Designing a minibinder against a Bacteroidota NAD metabolism ATPase/kinase-like protein

The target is an NAD metabolism ATPase/kinase-like protein from Bacteroidota, and the binder is a small helical protein.

Target sequence: MLRIALTGPESTGKTTLAEQLAQHYNTAWVPERARTYLAELGKPYQEKDLLQIARQQMAQEDELARQAKGLLFCDTDLLVMKIWSQVKYGRVNEWILEELEKKRYDHYLLLYPDLPWTPDPQREHPHLREQMFRLYQGELKKLKRPYTIIQGEGEDRLQAAIRAIDRIVAS
Starting binder sequence, the first parent: QKKNLKFNIEKLKELLKKFKKAEGEGTESLSQMLQDLYEMFLIVEEEFEESDDSDEELEEFLEEVSEFMFEAMIEILRKEMEENQ

Folding the sequences together gives this model.
């Protein structure tokens, strides 16, 4: 059984792609717990909430792994929790760091921020999205994790991911 | 090749030195310099892996650069968030 993490900056289509891959391979996928947790919270989160999200994400992943059929597609891993813990609080809970050191995933799909960008004076700087991508890439390299960069839109993006997964399964 | 690796290590060191001297510049300028540093770091790391060399000193240097770049990016993000509040 192989676990595949989808990781990368926000608005790169991780959730859509995870669901599409699960449908293609007739298996399970793990939704991002942060989205629903923060919606239920209804107020600005605190440092303890990031730890709770991380714990619940890993628990949900383990539960859905029991339902998977040879492959499990995870939206996302804990890199996002490390990054935002460090940005907002200047530190990362030791549990999150310990979980990141584990070789939990057999491969990462690192999504490039090339989905439609609408020019908007109030949006974040374009270089910030590229810098966020490089931050994720750097962390995967530091942890020596195998990854494939996924670019493109729509069907081309899905086909690129399928080719990457097929290559991993065949090896 | 080893020739390219040595050249690119020196470029990485020069970029790192340049970035450290620029600490007083704005976040947009620092972000671009950090981008250049990441790109050179990835080139050097890939070439080192391909060389199949056992060089503990280079490994430690690259880990140190990786940690520095992570902290630098975190600081840029933190400054961006503070400016937007």
């Amino acid at each position: 059984m192989l676990r595949i993490a989808l990781t990368g900056p926000e608005s790169t289509g991780k959730t859509t792609l995870a669901e599409q891959l699960a449908q293609h391979y007739n298996t399970a996928w793990v939704p991002e717990r942060a989205r629903t947790y923060l919606a239920e919270l209804g107020k600005p989160y605190q440092e303890k909430d990031l730890l709770q999200i991380a714990r619940q994400q890993m628990a949900q992943e383990d539960e859905l792994a029991r339902q998977a059929k040879g492959l499990l597609f995870c939206d996302t891993d804990l890199l996002v929790m490390k990054i935002w813990s460090q940005v907002k609080y200047g530190r990362v809970n030791e549990w999150i760091l310990e979980e990141l050191e584990k070789k939990r995933y057999d491969h990462y799909l690192l999504l490039y921020p090339d989905l439609p960008w609408t020019p908007d004076p109030q949006r974040e700087h374009p270089h910030l999205r590229e810098q966020m991508f490089r931050l994720y890439q750097g962390e995967l390299k530091k942890l020596k994790r195998p990854y494939t960069i996924i670019q493109g839109e729509g069907e081309d993006r899905l086909q690129a991911a399928i080719r990457a997964i097929d290559r991993i399964v065949a090896s | 090749q080893k020739k390219n690796l040595k050249f690119n290590i020196e470029k990485l060191k020069e970029l790192l030195k340049k970035f450290k001297k620029a600490e007083g510049e704005g976040t947009e300028s620092l972000s671009q310099m950090l981008q250049d540093l990441y790109e050179m770091f990835l080139i050097v790391e890939e070439e080192f892996e391909e060389s199949d060399d056992s060089d503990e000193e280079l490994e430690e240097f690259l880990e140190e650069v990786s940690e520095f770049m992570f902290e630098a990016m975190i600081e840029i993000l933190r400054k961006e968030m503070e400016e937007n509040q």

Every structure, contact and change in affinity described here is a structure prediction model's output; none has been tested at the bench.

1. The first candidate carries two substitutions in the binder's second helix, E39->P and E45->K. In the parent, E39 makes only marginal contact with the target's R134, while E45 lies against the target's K141. The result is a large predicted loss, and the parent stays. Neither new residue is placed with confidence at the interface. K45 would set a positive charge near the positive K141, and proline tends to break helices; either could contribute, and the pair cannot be separated.

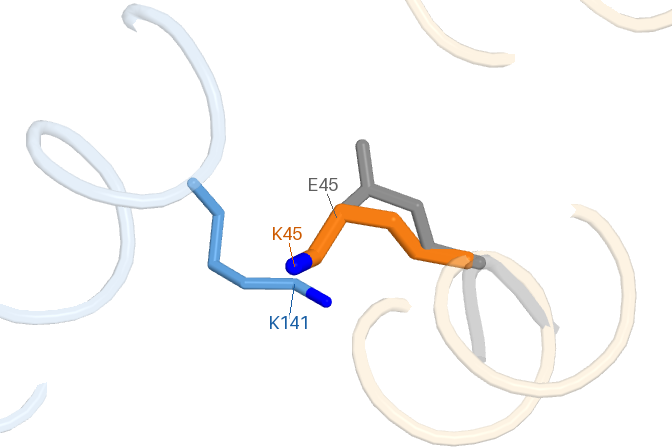
E45->K near the target's K141, with the variant laid onto the parent's pose: old side chain gray, new one orange, target residue blue. Each close-up shows one of several predicted models, with close polar atoms joined by dashes; the text counts only contacts that most of the models share.

2. Next come I74->E and R78->F, both in the binder's third helix. I74 packs against the target's Q86 and V87, and the side chain of R78 hydrogen-bonds to the backbone of those same two residues. Predicted affinity falls far below the parent's, so the parent is kept. The model no longer settles either residue against the target. A likely reason is that glutamate brings charge to a spot held by a greasy side chain, while phenylalanine cannot replace arginine's hydrogen bonds. The shares of the two are unknown.

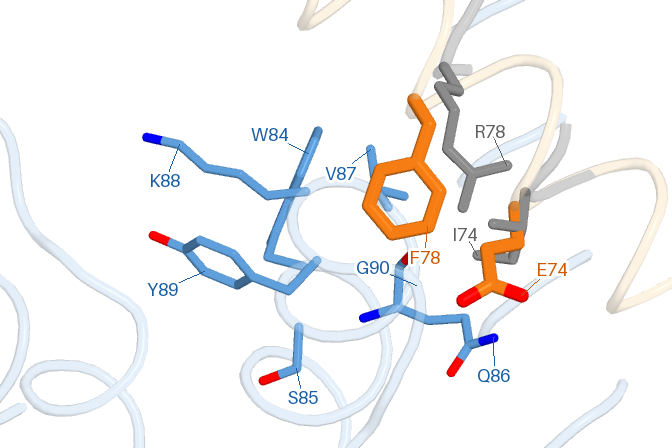
I74->E and R78->F beside target residues 84 to 90, including Q86 and V87, with the variant laid onto the parent's pose.

3. This candidate pairs Y38->T with L42->Q, in helix 2. Y38 packs on the target's R134 and L135; L42 packs on Q137 and K141. Predicted affinity is lower, and the parent is unchanged. T38 still rests on R134 but no longer reaches L135, and Q42 turns to R134, packing on it and hydrogen-bonding to it. Elsewhere, the binder's Q35 loses a hydrogen bond to Q131 and L77 loses its packing on M132. Threonine's smaller, non-aromatic side chain probably covers less of the target, though Q42 may share the blame.

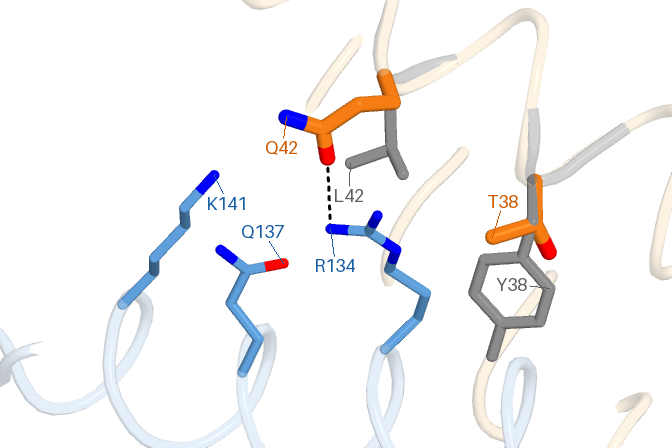
Y38->T and L42->Q near the target's R134, Q137 and K141, with the parent binder laid onto the candidate's pose.

4. Here Y38->G stands alone, replacing the tyrosine that packs on the target's R134 and L135. It brings a predicted loss, and the parent remains. G38 has no confidently modelled contact. With no side chain, glycine has nothing to offer these two residues, which probably accounts for the drop. Since nothing else changes, this loss can be assigned to position 38.

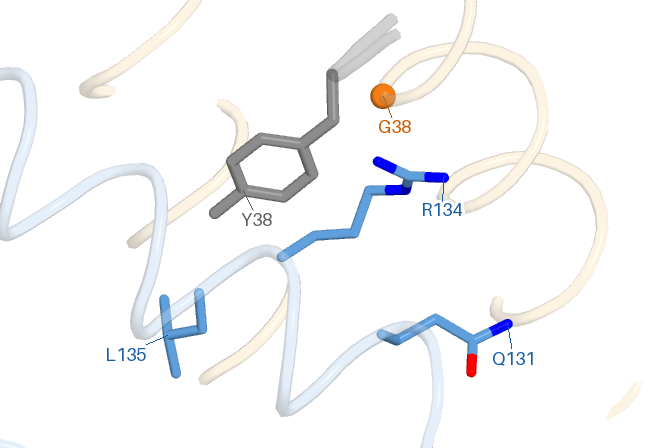
Y38->G near the target's Q131, R134 and L135.

5. L42->E is also a single substitution. The parent's leucine packs on the target's Q137 and K141. Predicted affinity is higher, and the candidate becomes the new parent. E42 forms a salt bridge with R134 in place of the old packing. The binder's I76 gains contact with L128, while Q35 gives up its hydrogen bond to Q131. The gain probably comes from placing a negative charge beside a positive one.

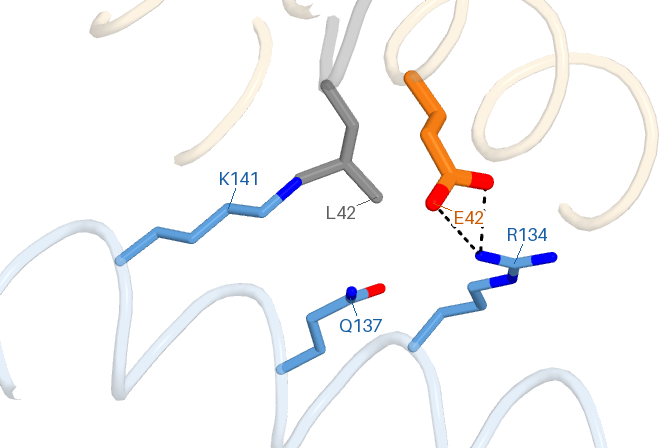
L42->E near the target's R134, Q137 and K141.

6. Building on E42, this candidate combines E64->D and F70->N in helix 3. E64 has no steady contact with the target, whereas F70 packs on K82, Q86, L135 and E139. The outcome is another predicted gain, and both substitutions are carried forward. D64 still touches nothing steadily; N70 keeps L135 and adds G138. Around them, E63 gains a salt bridge with K144, I74 reaches L135 and R78 packs on V87, while I76 loses L128 and E80 loses a hydrogen bond to H127. Asparagine may suit this largely polar patch better than phenylalanine, but the two substitutions were not tested apart.

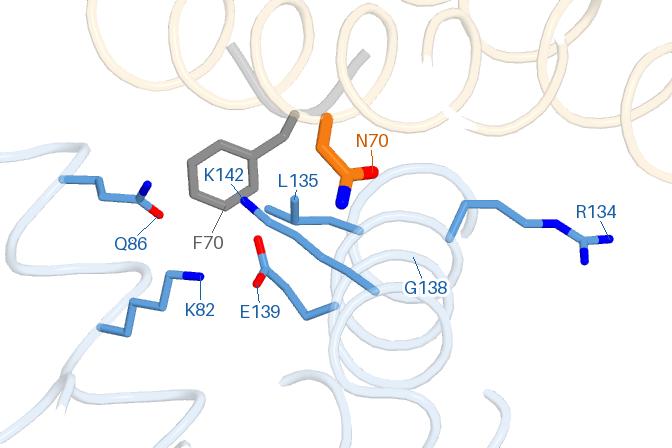
F70->N near target residues including K82, Q86, L135, G138 and E139.

7. Three substitutions arrive together: Y38->F in helix 2, with M73->A and E80->P in helix 3. In the parent, Y38 packs on the target's R134, M73 on Q131, M132 and L135, and E80 on L128. The model predicts a large loss, so the parent holds. None of the three new residues has a confident place at the interface. A proline within helix 3 could disturb the whole helix, which is reason enough not to read this as a verdict on F38 or A73.

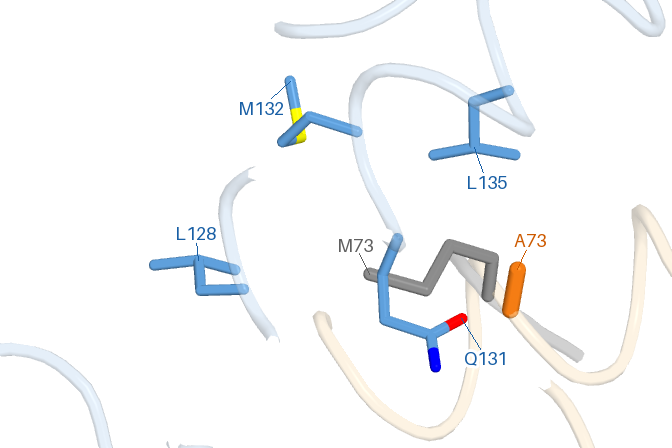
M73->A near the target's L128, Q131, M132 and L135.

8. S66->Q, M69->L and M81->H all fall in helix 3. S66 only grazes the target's G138, M69 has no steady contact, and M81 packs on V87 and K88. Predicted affinity rises, and all three substitutions enter the parent. Q66 now packs on G138 and K142 and hydrogen-bonds to K141; H81 keeps the contacts of the old methionine, and L69 remains without any. N70 also gains a hydrogen bond to E139, while E45 loses its packing on K141. Glutamine's longer polar side chain plausibly helps, although the gain belongs to the set.

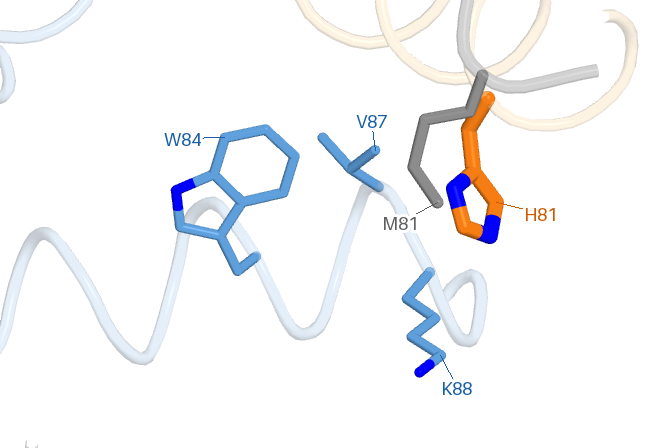
M81->H near the target's W84, V87 and K88.

9. L77->F is tried alone in helix 3, where leucine packs on the target's V87 and M132. Predicted affinity is lower, and the parent stands. Yet F77 touches more, adding L128, Q131 and L135 to the original pair, and R78 gains packing on G90. Only Q35's packing on Q131 disappears. The contact list does not explain the loss; the bulkier ring may fit less comfortably than leucine.

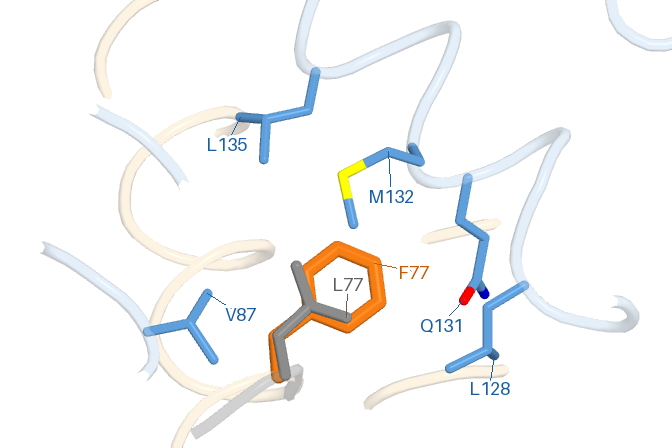
L77->F near the target's V87, L128, Q131, M132 and L135.

10. R78->D replaces the arginine whose side chain hydrogen-bonds to the backbone of the target's Q86 and V87 and also packs on V87. A large predicted loss follows from this one substitution, and the parent is retained. D78 keeps only a marginal touch on V87. Aspartate is much shorter than arginine, so it probably cannot reach the same partners.

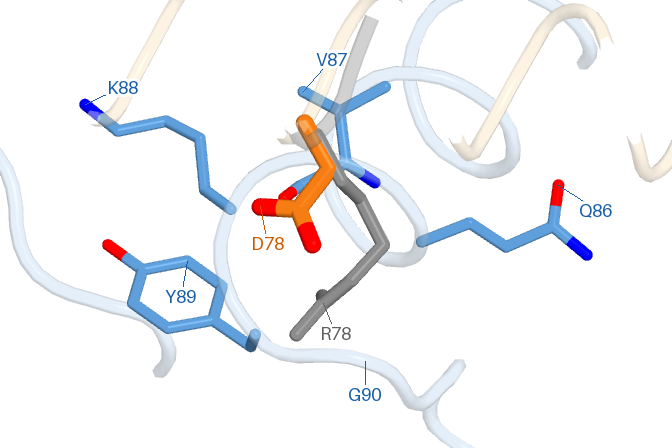
R78->D near target residues Q86, V87, K88, Y89 and G90.

11. This candidate joins Q1->F, in the binder's leading loop, to E63->D and L77->F in helix 3. Q1 has no steady target contact, E63 forms a salt bridge with K144, and L77 packs on V87 and M132. Predicted affinity drops, and the parent does not change. F1 touches nothing steadily, D63 barely meets K144, and F77 again spreads over V87, L128, Q131, M132 and L135. Q35 trades its packing on Q131 for a hydrogen bond to R134. Aspartate's shorter side chain may explain the lost salt bridge; L77->F already lowered the prediction alone, but the others may add to it.

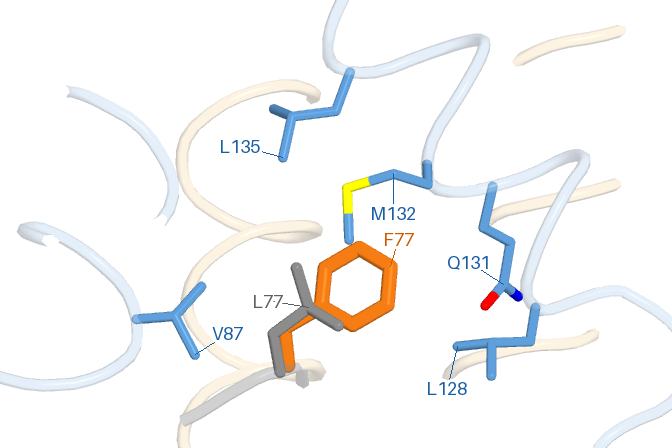
L77->F, from the candidate that also carries Q1->F and E63->D, near the target's V87, L128, Q131, M132 and L135.

12. Y38->G, E63->A and R78->Q are made together. Their predecessors pack on the target's R134, form a salt bridge with K144, and hydrogen-bond to the backbone of Q86 and V87 while packing on V87. The model again predicts a loss, leaving the parent in place. G38 hardly meets R134 and A63 has no steady contact, but Q78 keeps its packing on V87 and its hydrogen bond to the backbone of Q86. Q35 also swaps packing on Q131 for a hydrogen bond to E130. Removing the side chain at 38 and the charge at 63 probably costs something; how much comes from Q78 is unclear.

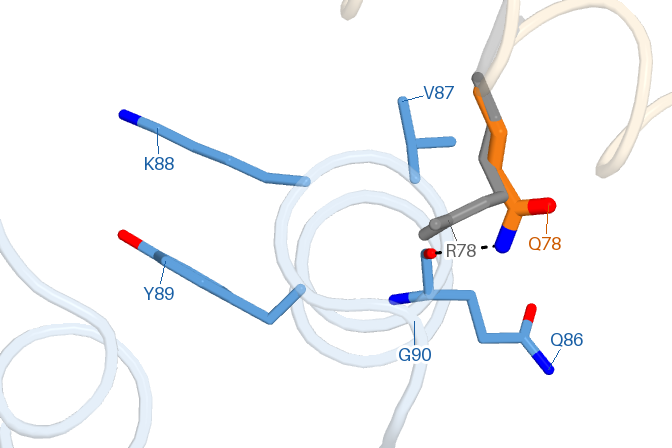
R78->Q near target residues Q86, V87, K88, Y89 and G90.

13. In helix 3, E67->T and E80->I replace two acidic residues with only marginal contacts, E67 with the target's K142 and E80 with L128. Predicted affinity is higher, and both substitutions join the parent. T67 is still marginal, while I80 packs on H125. I74 adds contact with I83, and Q35 exchanges packing on Q131 for a hydrogen bond to it. Isoleucine's nonpolar side chain may pack better here than a charged one, though T67 cannot be ruled out as a contributor.

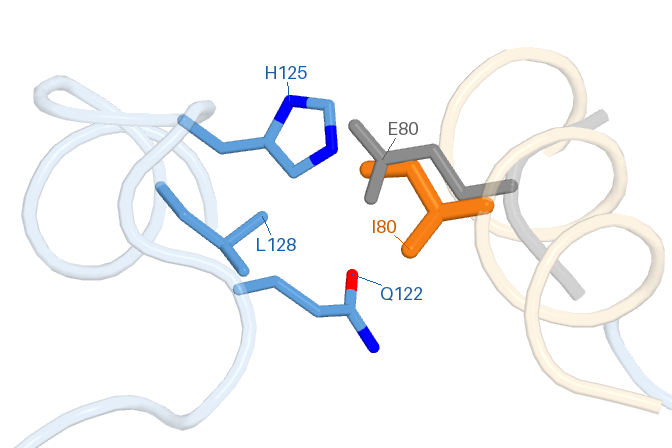
E80->I near the target's Q122, H125 and L128.

14. S31->I in helix 2 comes with V65->A in helix 3. S31 hydrogen-bonds to the target's Q131 through both its backbone and its side chain; V65 has no steady contact. Predicted affinity is about level with the parent's, so the parent is kept. I31 retains the backbone bond and packs on H125, H127 and L128. L34 gains packing on Q131 and M73 on M132, while I80 lets go of H125. New nonpolar packing may roughly offset the lost side-chain bond.

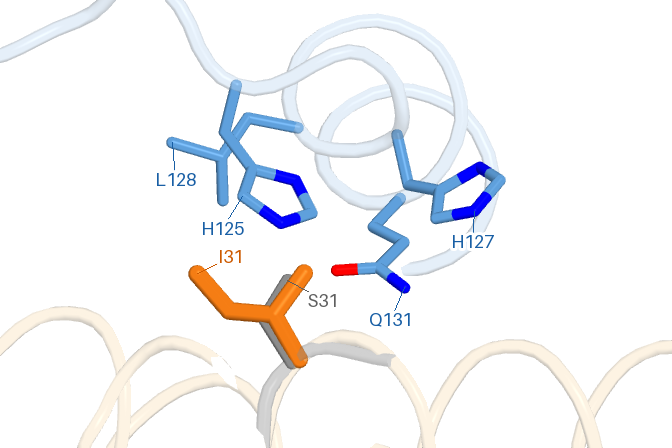
S31->I near the target's H125, H127, L128 and Q131.

15. The substitutions here are E45->D in helix 2 and I74->L in helix 3. E45 holds a salt bridge with the target's K141, and I74 packs on I83, Q86, V87 and L135. The model returns a large predicted loss, and the parent survives. D45 nevertheless bridges to both R134 and K141, packs on K141 and hydrogen-bonds to Q137, and L74 gives up only V87. Other binder residues gain packing: L34 on Q131, Y38 on E130 and F41 on R134. Against that, S31 loses both bonds to Q131 and Q32 its bond to H127. These contacts do not account for so large a drop, nor show which substitution drives it.

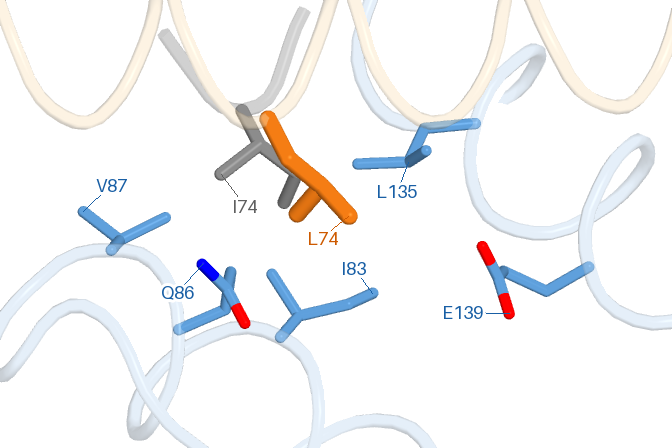
I74->L near the target's I83, Q86, V87, L135 and E139.

16. S31->I returns, now with I74->V. The parent's S31 bonds to the target's Q131 through backbone and side chain, and I74 packs on I83, Q86, V87 and L135. Predicted affinity barely moves, and the parent is not replaced. I31 keeps the backbone bond and packs on H125; V74 holds Q86 and L135 but releases I83 and V87. M73 gains M132. Valine is only slightly smaller than isoleucine and just as nonpolar, which may be why the pair is tolerated.

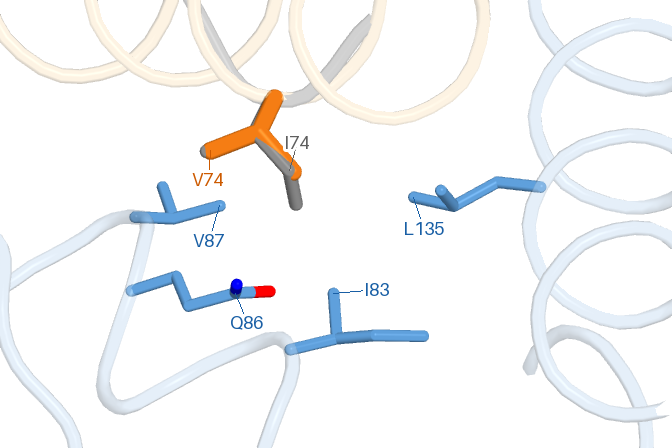
I74->V near the target's I83, Q86, V87 and L135.

17. F48->Y, in helix 2, changes a residue with no steady target contact. The prediction is essentially unchanged, and so is the parent. Y48 makes no steady contact either. An added hydroxyl away from the target would be expected to matter little to binding.

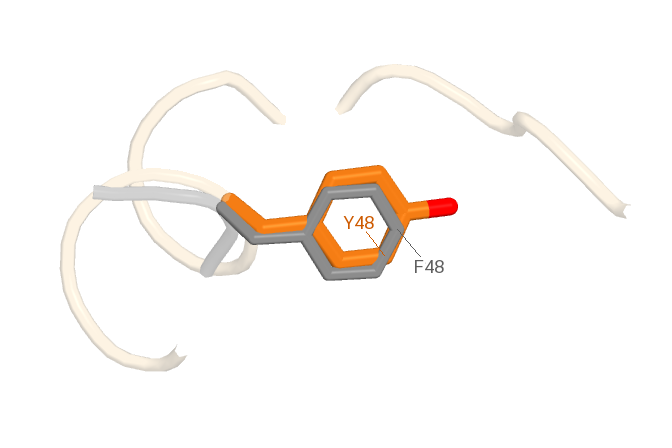
F48->Y, with no target residue close enough to be drawn.

The best design is therefore the parent established by candidate 13, with L42->E, E64->D, F70->N, S66->Q, M69->L, M81->H, E67->T and E80->I. Its predicted affinity is far higher than the starting design's.

Final binder sequence: QKKNLKFNIEKLKELLKKFKKAEGEGTESLSQMLQDLYEMFEIVEEEFEESDDSDEELEEFLEDVQTFLNEAMIEILRKIHEENQ

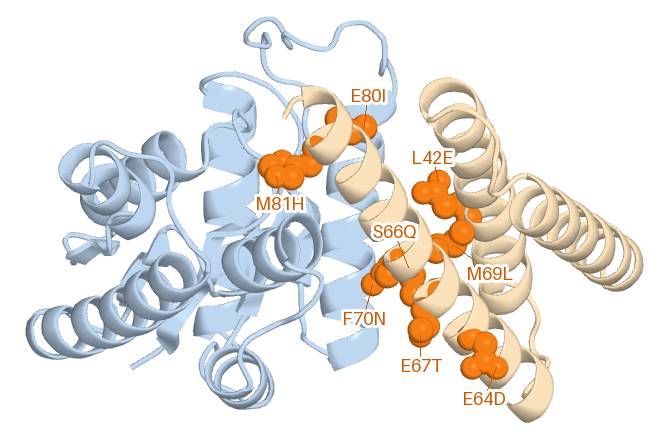
The whole final complex, target pale blue and binder pale orange, with side chains that differ from the start shown as orange spheres.

What the predictions favor is a binder whose second and third helices match charge along one side and keep well-sized nonpolar residues along the other. The firmest lessons come from single substitutions. Position 38 calls for a large side chain over the target's R134: glycine loses alone, while threonine and phenylalanine fail only in company. Position 42 favors glutamate, whose charge suits R134. Position 77 prefers leucine to phenylalanine, despite the latter's extra contacts. Position 78 needs a long side chain that can hydrogen-bond to the backbone of Q86 and V87; arginine does this, aspartate does not, and glutamine is unresolved.

Other lessons are more tentative. Glutamates at 45 and 63 pair with K141 and K144, and every replacement tried there came in a losing combination. Position 74 suits isoleucine and appears to tolerate valine, while glutamate and leucine each appeared in candidates with large losses. Methionine at 73 supplies nonpolar packing, but its one replacement was never isolated. Polar residues at 66 and 70 and isoleucine at 80 came with gains shared among several substitutions. Serine and isoleucine look interchangeable at 31. It seems wise to avoid a positive charge facing K141, an acid at 74 or 78, and proline within either helix, bearing in mind that both prolines were tried alongside other changes.